Engineer: The target is a rhodanese-like protein from Pseudomonadota, with this sequence: MNNRVLVSPSELAAMINREPMVLIDTRDAASYAEAHLPGAVNIHEIFTYLATTTPEGLVALRDTFAQAFAKAGLSGRETALVYEQSMTTGFGQSCRGYVLLRYLGYPRDKIRILHGGYNAWRNAGLPSHQ

The starting design is a 93-residue minibinder: GLRELIRALADALKRMIDDPESEEIYNEAVRLSREIKEAVEADPNPSDKAKIAKGIVEVLLGDELAIIATEDSPEIRNDILEFFIEQLEALTN

Modelled complex:
């Protein structure tokens, strides 16, 4: 197993400068609007959408997130980085981001999670956008 | 305790890699996930690791175990299982 799925704020800051990335903010729209990682795209549906586990429900899940990830700029060439507010308020949003990306076939080596979420980024003194 | 439950869940997920069609192992993973959730909810002052564990098992109990059980690609299914195993094992250090 590749234990590099989690990246620290400093690792992420370096990666942004060295490779194509799409940063995916799973928080609610108000949190995103207040401050988010530079250039991040908001996909709160990663948290709020639950599929029915019928074949039809799983098709709807795939279609919904294939469109959302493509609109966010994911083509398979970019590293997808998923984050939430913090690890202790519910690591589940980041976990679900990983699952949805991998389930849709996104390359395993191109999926990352920000360790500690937005709070860790801010506490590291790294720049945010509005 | 909670650490032993988390380790047991990680071990059950490892067994799902080796025996992907076992209903017994799937049901054990569901049961352990519920036990972890209940153990953390019963704690009036859970640690950060306990809060993270609860978040992970809530996702597994939501629709992720069902996604894993129905995914046709062994490569994708096992990558998802390995992701959760890694996160759970990190909590038992």
């Amino acid at each position: 197993m590749n234990n590099r799925v989690l990246v620290s704020p400093s690792e992420l800051a370096a990666m942004i400068n060295r490779e194509p990335m799409v940063l995916i903010d799973t928080r609610d729209a108000a949190s995103y609007a207040e401050a988010h990682l530079p250039g991040a795209v908001n996909i709160h549906e990663i948290f709020t959408y639950l599929a029915t586990t019928t074949p039809e429900g799983l098709v709807a899940l795939r279609d919904t997130f294939a469109q959302a990830f493509a609109k966010a700029g994911l083509s398979g060439r970019e590293t997808a980085l998923v984050y939430e507010q913090s690890m202790t308020t519910g690591f589940g949003q980041s976990c679900r981001g990983y699952v949805l990306l991998r389930y849709l076939g996104y390359p395993r080596d191109k999926i990352r999670i920000l360790h500690g979420g937005y709070n860790a980024w801010r506490n590291a003194g790294l720049p945010s956008h509005q | 305790g909670l650490r032993e439950l988390i380790r047991a869940l990680a071990d059950a997920l490892k067994r799902m890699i080796d025996d992907p069609e076992s209903e017994e192992i799937y049901n054990e993973a569901v049961r352990l996930s519920r036990e972890i959730k209940e153990a953390v909810e019963a704690d009036p002052n859970p640690s950060d690791k306990a809060k993270i564990a609860k978040g992970i098992v809530e996702v597994l109990l939501g629709d992720e175990l069902a996604i894993i059980a129905t995914e046709d690609s062994p490569e994708i299914r096992n990558d998802i299982l390995e992701f959760f195993i890694e996160q759970l094992e990190a909590l038992t250090n």

Analyst: All the structures and binding effects we discuss are computed predictions, not measurements.

Engineer: Would D79N/I80K/F83Y be preferred over the starting design for engaging the target?

Analyst: No, it is predicted to bind far worse. In the starting binder's helix 4, D79 forms salt bridges with the target's R102 and R108, I80 rests against V99 and R102, and F83 nestles among V5, C95, Y98 and I113. The mutant has no reliable placement. Removing the acid and adding polarity to greasy contacts could both hurt.

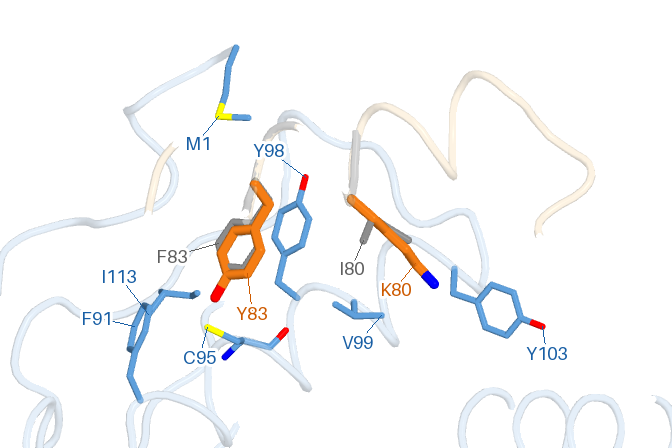
F83Y and I80K overlaid on the earlier pose, with old side chains gray, new ones orange, and target residues including C95, Y98 and V99 blue. Throughout, dashed lines are the polar contacts of just the one model drawn; some don't hold up in repeat predictions, and the text doesn't count them.

Engineer: I'm deciding whether to order D63V/I76N/F84W. Does it bind better or worse?

Analyst: Much worse, by prediction, so the starting design remains the current lead. Its D63, on helix 3, pairs with the target's R96 and hydrogen-bonds to the A51 backbone; valine can do neither. On helix 4, I76 meets target R102, and F84 meets C95 and V99. With the mutant's position uncertain, I can't divide the blame.

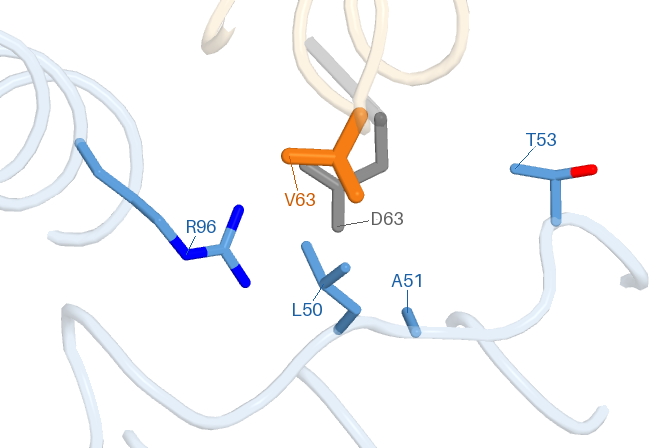
D63V overlaid on the earlier pose, near target A51 and R96.

Engineer: Give me a call on T70I/I80W: keep, cut, or indifferent?

Analyst: Cut; predicted binding falls sharply. The binder's T70, on helix 3, only grazes target L58, while I80 sits against V99 and R102. No dependable pose emerges, but tryptophan may be too bulky for the space isoleucine fills.

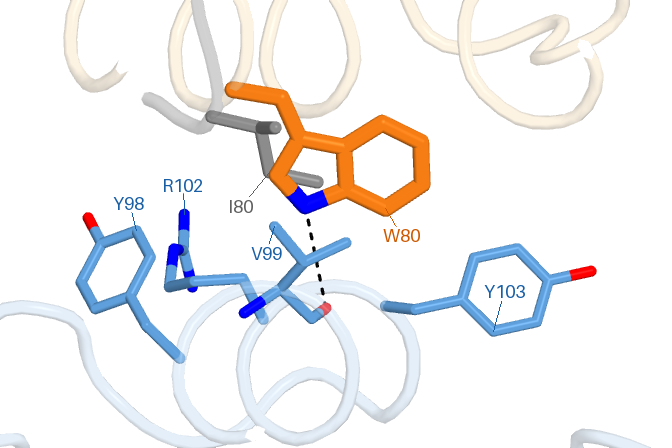
I80W beside target Y98, V99, R102 and Y103.

Engineer: Does E71K/E86K strengthen, weaken or preserve binding, by your best estimate?

Analyst: It weakens it, by this estimate. In the binder's loop, K71 keeps glutamate's contact with target Y103 and adds a hydrogen bond to its backbone. On helix 4, E86 has no lasting contact, but K86 puts positive charge near target R108, where repulsion may outweigh that gain. Binder I67 also picks up target L61, while A66 loses T53.

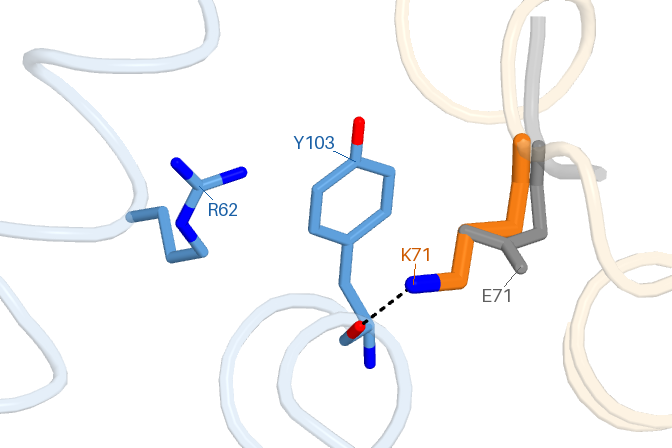
E71K with target R62 and Y103.

Engineer: Is D79W/Q87V better, worse, or the same as the current lead?

Analyst: Far worse in the prediction, with no trustworthy pose. Tryptophan cannot replace the binder's D79 salt bridges to target R102 and R108, and valine has less reach than Q87, which touches target F91 from helix 4. I suspect the lost charge, though it isn't tested alone.

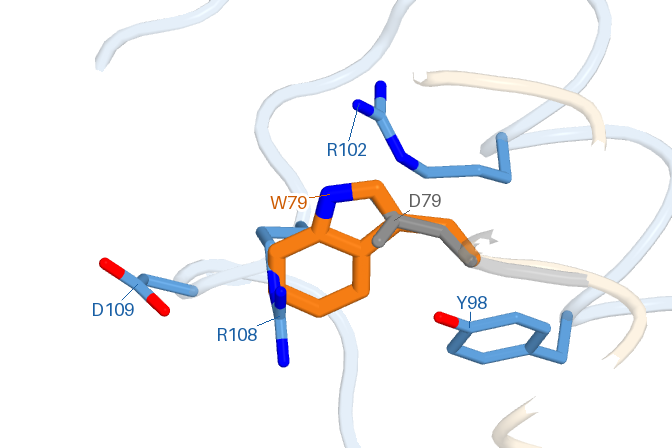
D79W overlaid on the earlier pose, near target R102 and R108.

Engineer: Has I67F/E71F improved binding over the current lead?

Analyst: No, computed binding declines steeply. Both binder positions keep touching target Y103, and F67, on helix 3, also reaches L58 and L61. However, binder D63 loses its salt bridge to R96, and A66 leaves T53. The larger rings may gain local contact at the expense of the neighboring fit.

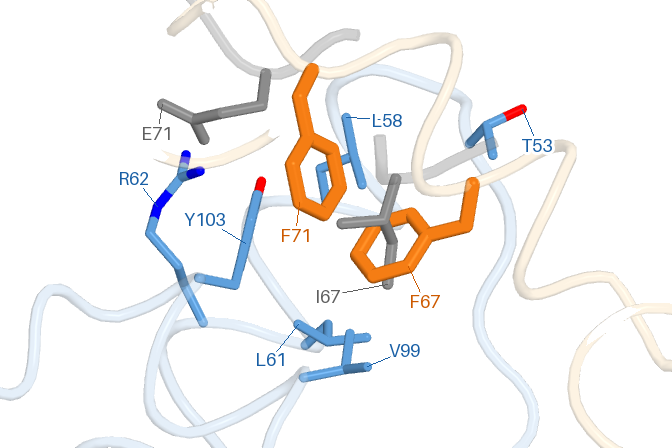
I67F and E71F among target L58, L61 and Y103.

Engineer: Would E23A/G55N/A66P be preferred over the current lead?

Analyst: Yes, it is predicted to bind better, and it becomes the current lead. On binder helix 3, G55 only brushes target G92, whereas N55 hydrogen-bonds to the backbone of M87 and T88 and lies against F91. P66 keeps alanine's contact with target T53, and I67 gains L61. Position 23, on helix 2, has no steady contact either way. An amide satisfying the target's loop backbone is the likeliest explanation, though the mutations arrive together.

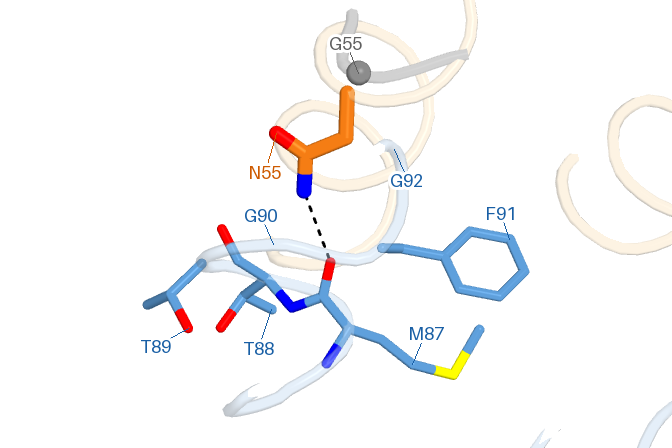
G55N beside target M87, T88, F91 and G92.

Engineer: If I order N55Q/E71W/Q87D, should I expect better or worse binding?

Analyst: Expect much worse, with no settled placement. Glutamine keeps the amide of binder N55, but its extra carbon may spoil the backbone hydrogen bonds. W71 adds bulk where the binder meets target Y103, and D87 shortens and charges a side chain that, in this lead, touches target F91 and hydrogen-bonds to N3.

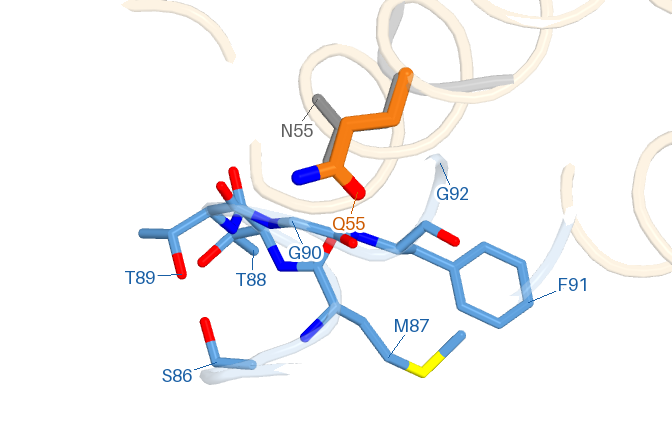
N55Q overlaid on the earlier pose, near target M87, T88 and F91.

Engineer: Keep, cut, or indifferent on D63R/E71L/F83L?

Analyst: Cut; modelled binding is far weaker. Binder R63 turns attraction to target R96 into likely repulsion. L83 retains target C95 and I113 but misses V5 and Y98, which the larger ring reaches, and L71 lets go of Y103. Binder P66, I67 and D79 also lose packing, so the damage is widespread.

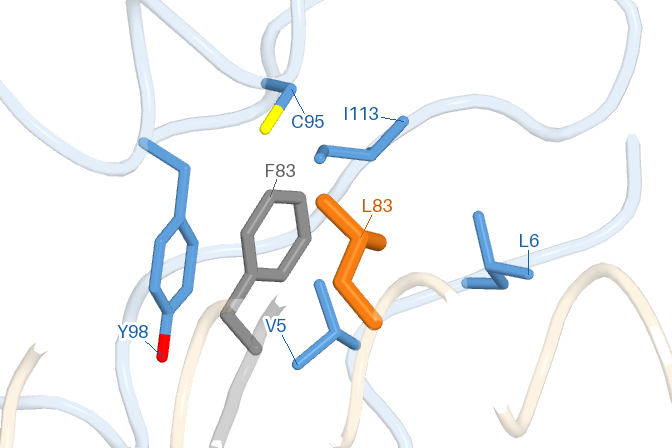
F83L among target V5, C95, Y98 and I113.

Engineer: What's your estimate for V59S/D63G/E64W: stronger, weaker or preserved?

Analyst: Much weaker, by this estimate, and its pose is unresolved. All three sit on binder helix 3, where V59 covers target G92, both acids pair with R96, and E64 also touches V99. The mutant leaves neither acid for that arginine, and glycine may also loosen the helix.

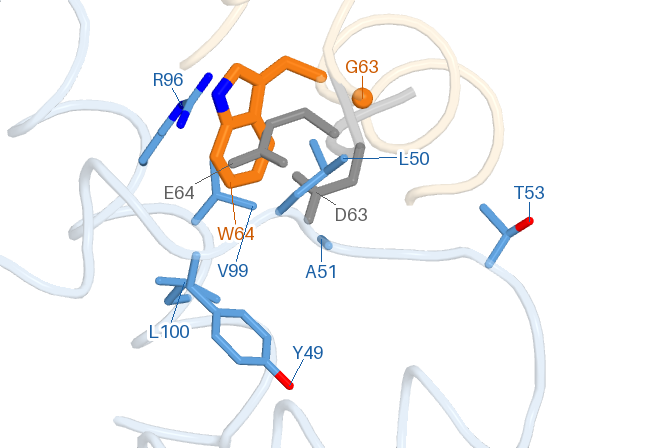
E64W and D63G near target A51, R96 and V99.

Engineer: Is V59Y/D63K/E86R better, worse, or the same?

Analyst: Far worse, as predicted. Binder Y59 touches target R96 as well as G92, but K63 holds nothing steadily. R86 only skims target V5, whereas this lead's E86 contacts N3 and the R4 backbone. Binder D79 gains a hydrogen bond to Y98, yet N55 loses its hold on M87, T88 and F91, perhaps because the nearby tyrosine props the helix away.

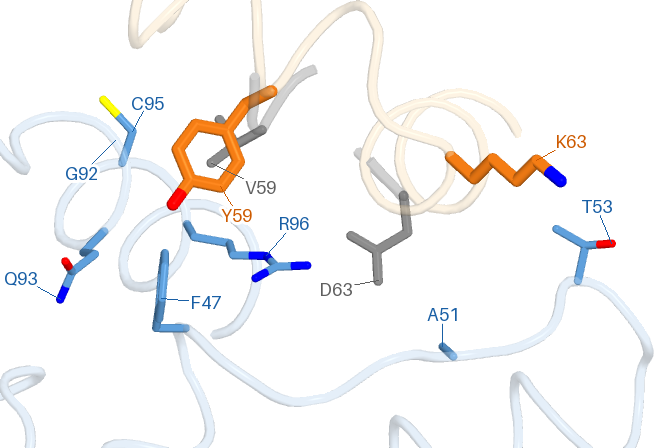
D63K and V59Y near target A51, G92 and R96.

Engineer: Does N55G/V59A improve on the current lead?

Analyst: No, predicted binding declines. Returning binder position 55 to glycine removes the hydrogen bonds to the target's M87 and T88 backbone and the contact with F91. A59 makes only glancing contact with G92, C95 and R96. Both side chains seem too small to fill this stretch.

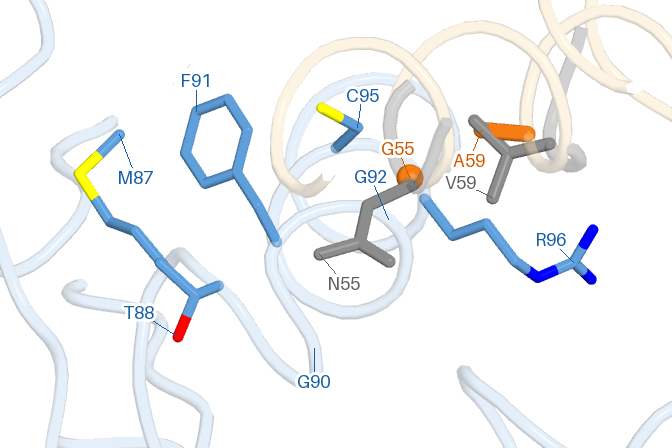
N55G and V59A facing target M87, T88, F91 and G92.

Engineer: Would you prefer N55M/V57I for engaging the target?

Analyst: No, the current lead is predicted to bind far better, and the mutant has no convincing pose. Methionine lacks the amide that binder N55 offers the target's backbone. V57, also on helix 3, has no regular target contact, which makes position 55 the stronger suspect.

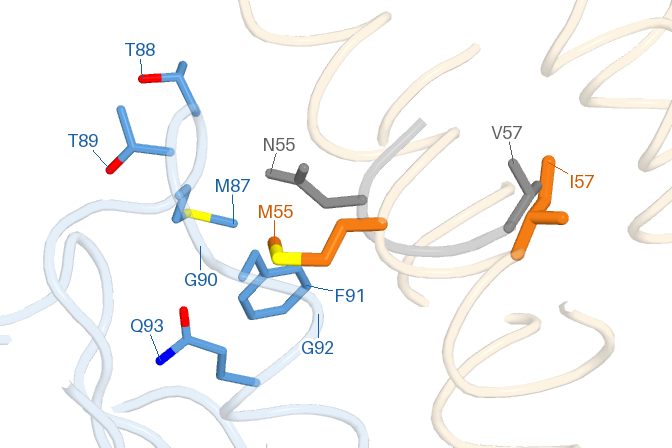
N55M and V57I overlaid on the earlier pose, near target M87, T88 and F91.

Engineer: I'm considering D48E/D63L/D79G. Better or worse?

Analyst: Worse; computed binding drops heavily. On binder helix 3, E48 preserves the contact with target T88. L63 touches target A51 but cannot pair with R96, and G79 gives up the salt bridges to R102 and R108. Binder I52, N55 and I67 shed contacts too. Abandoning those arginines probably matters most.

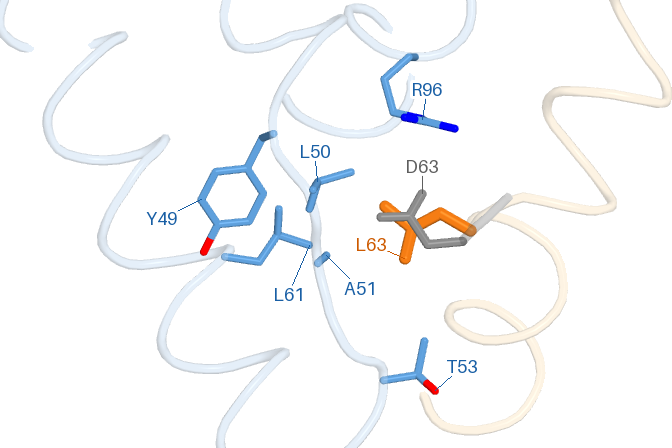
D63L near target A51 and R96.

Engineer: What's your call on E71M/F84H/E86S?

Analyst: Cut; predicted binding is much poorer. Binder M71 still meets target Y103, but H84 hardly reaches V99 and loses C95, and S86 drops N3 and R4. A new hydrogen bond from binder D79 to Y98 doesn't compensate. The smaller, more polar histidine plausibly suits that hydrophobic patch less than phenylalanine.

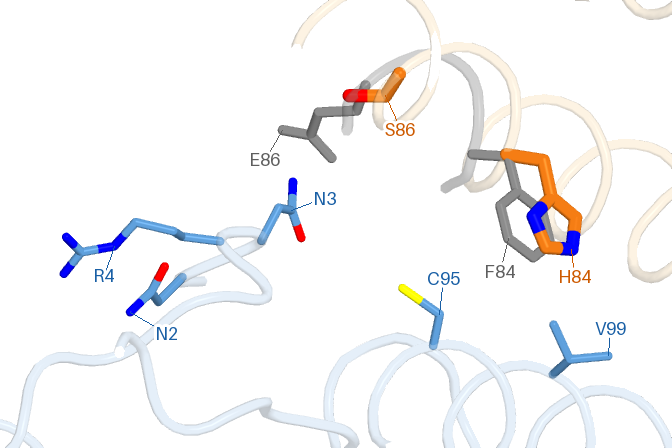
F84H and E86S near target N3, R4, C95 and V99.

Engineer: Does K51Q/I80V strengthen, weaken or preserve binding?

Analyst: Weakens it, in the model. Binder Q51, on helix 3, touches target T88 as lysine does. V80, one carbon smaller than isoleucine, keeps target V99 but loses R102. Binder E71 gains a salt bridge to target R62, while N55 loses F91 and I67 loses L61. Looser packing may explain the decline.

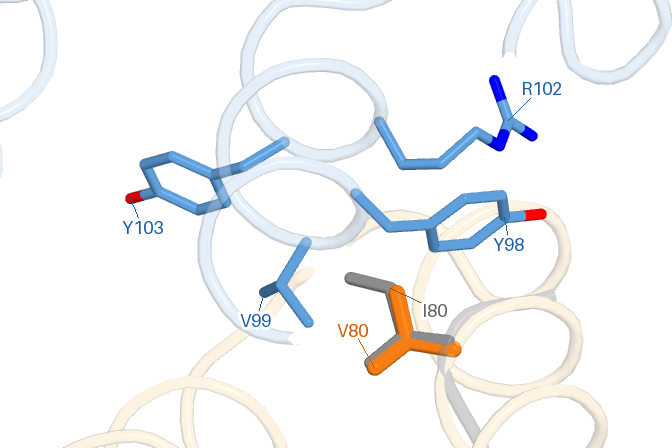
I80V beside target V99 and R102.

Engineer: Is D63E/F84N/Q87R better, worse, or the same?

Analyst: It is predicted to be far worse, and the binder shifts. E63 keeps its charge but meets target L61 instead of A51 and R96, so length may matter too. N84 leaves target C95 and V99, and R87 trades N3 and F91 for M1 and C95. Despite new contacts elsewhere, binder D48, K51 and I52 lose their hold on the target's M87 and T88.

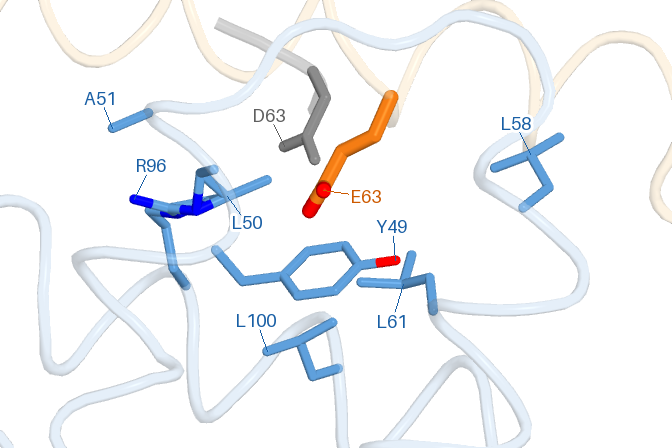
D63E near target A51, L61 and R96.

Engineer: Compared with the current lead, has E64A/E71V improved binding?

Analyst: Yes, predicted binding improves, and both mutations are kept. Binder A64 gives up a salt bridge to target R96 but still touches V99, and V71 retains Y103. D63 keeps its pairing with R96, though not its hydrogen bond to A51. Binder N55 switches its hydrogen bonds from the M87 and T88 backbone to that of F91 and G92, and V59 gains C95. Removing charges beside hydrophobic residues may allow a snugger fit, but neither mutation is isolated.

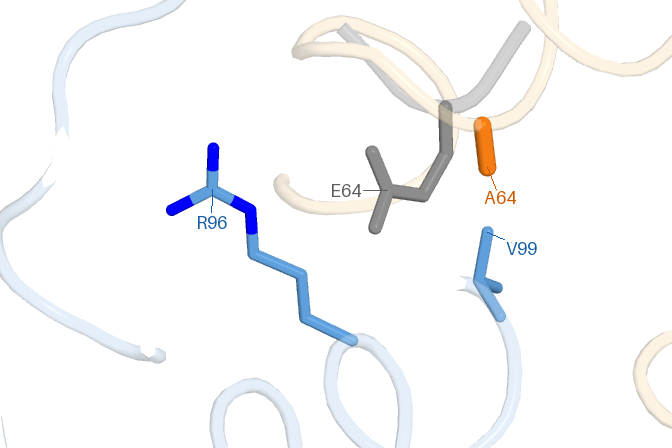
E64A beside target R96 and V99.

Engineer: Which design comes out best overall?

Analyst: That one, carrying E23A/G55N/E64A/A66P/E71V. It is predicted to bind far better than the start, with a confidently modelled interface. Its sequence is: GLRELIRALADALKRMIDDPESAEIYNEAVRLSREIKEAVEADPNPSDKAKIAKNIVEVLLGDALPIIATVDSPEIRNDILEFFIEQLEALTN

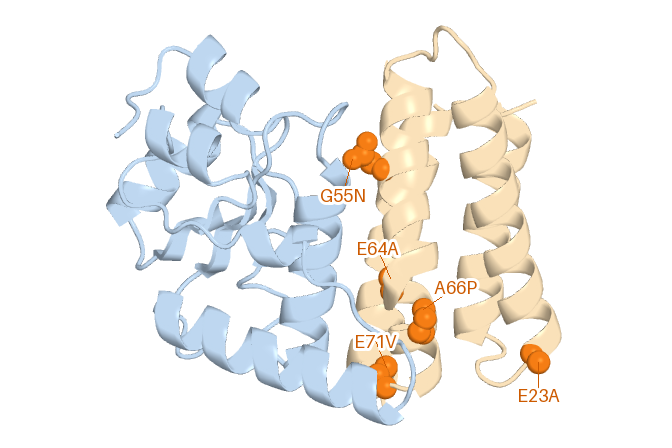
The final complex, with the target pale blue, the binder pale orange, and side chains that differ from the start as orange spheres.

Engineer: What does this target want from a binder?

Analyst: The predictions favor a closely fitted hydrophobic core flanked by acids, presented by binder helices 3 and 4. Because mutations come in groups, individual preferences are inferences.

For the acids, they favor aspartate at binder position 63, facing target R96, and at 79, facing R102 and R108. Every mutant replacing either fares much worse, whereas the acid at 64 is dispensable.

In the core, they favor binder F83 and F84 against the target patch around C95, Y98 and V99, I80 against V99 and R102, and V59 over G92. Binder I52, I56 and Q87 surround target F91, while asparagine at 55 supplies a short amide for the nearby backbone. Toward target V99 and Y103, compact nonpolar residues fit: A64, I67 and V71.

They argue against positive charges near the target's arginines, polar or smaller replacements in the core, and bulky aromatics where medium-sized side chains already fit. An added contact is no sign of progress if it displaces those already there.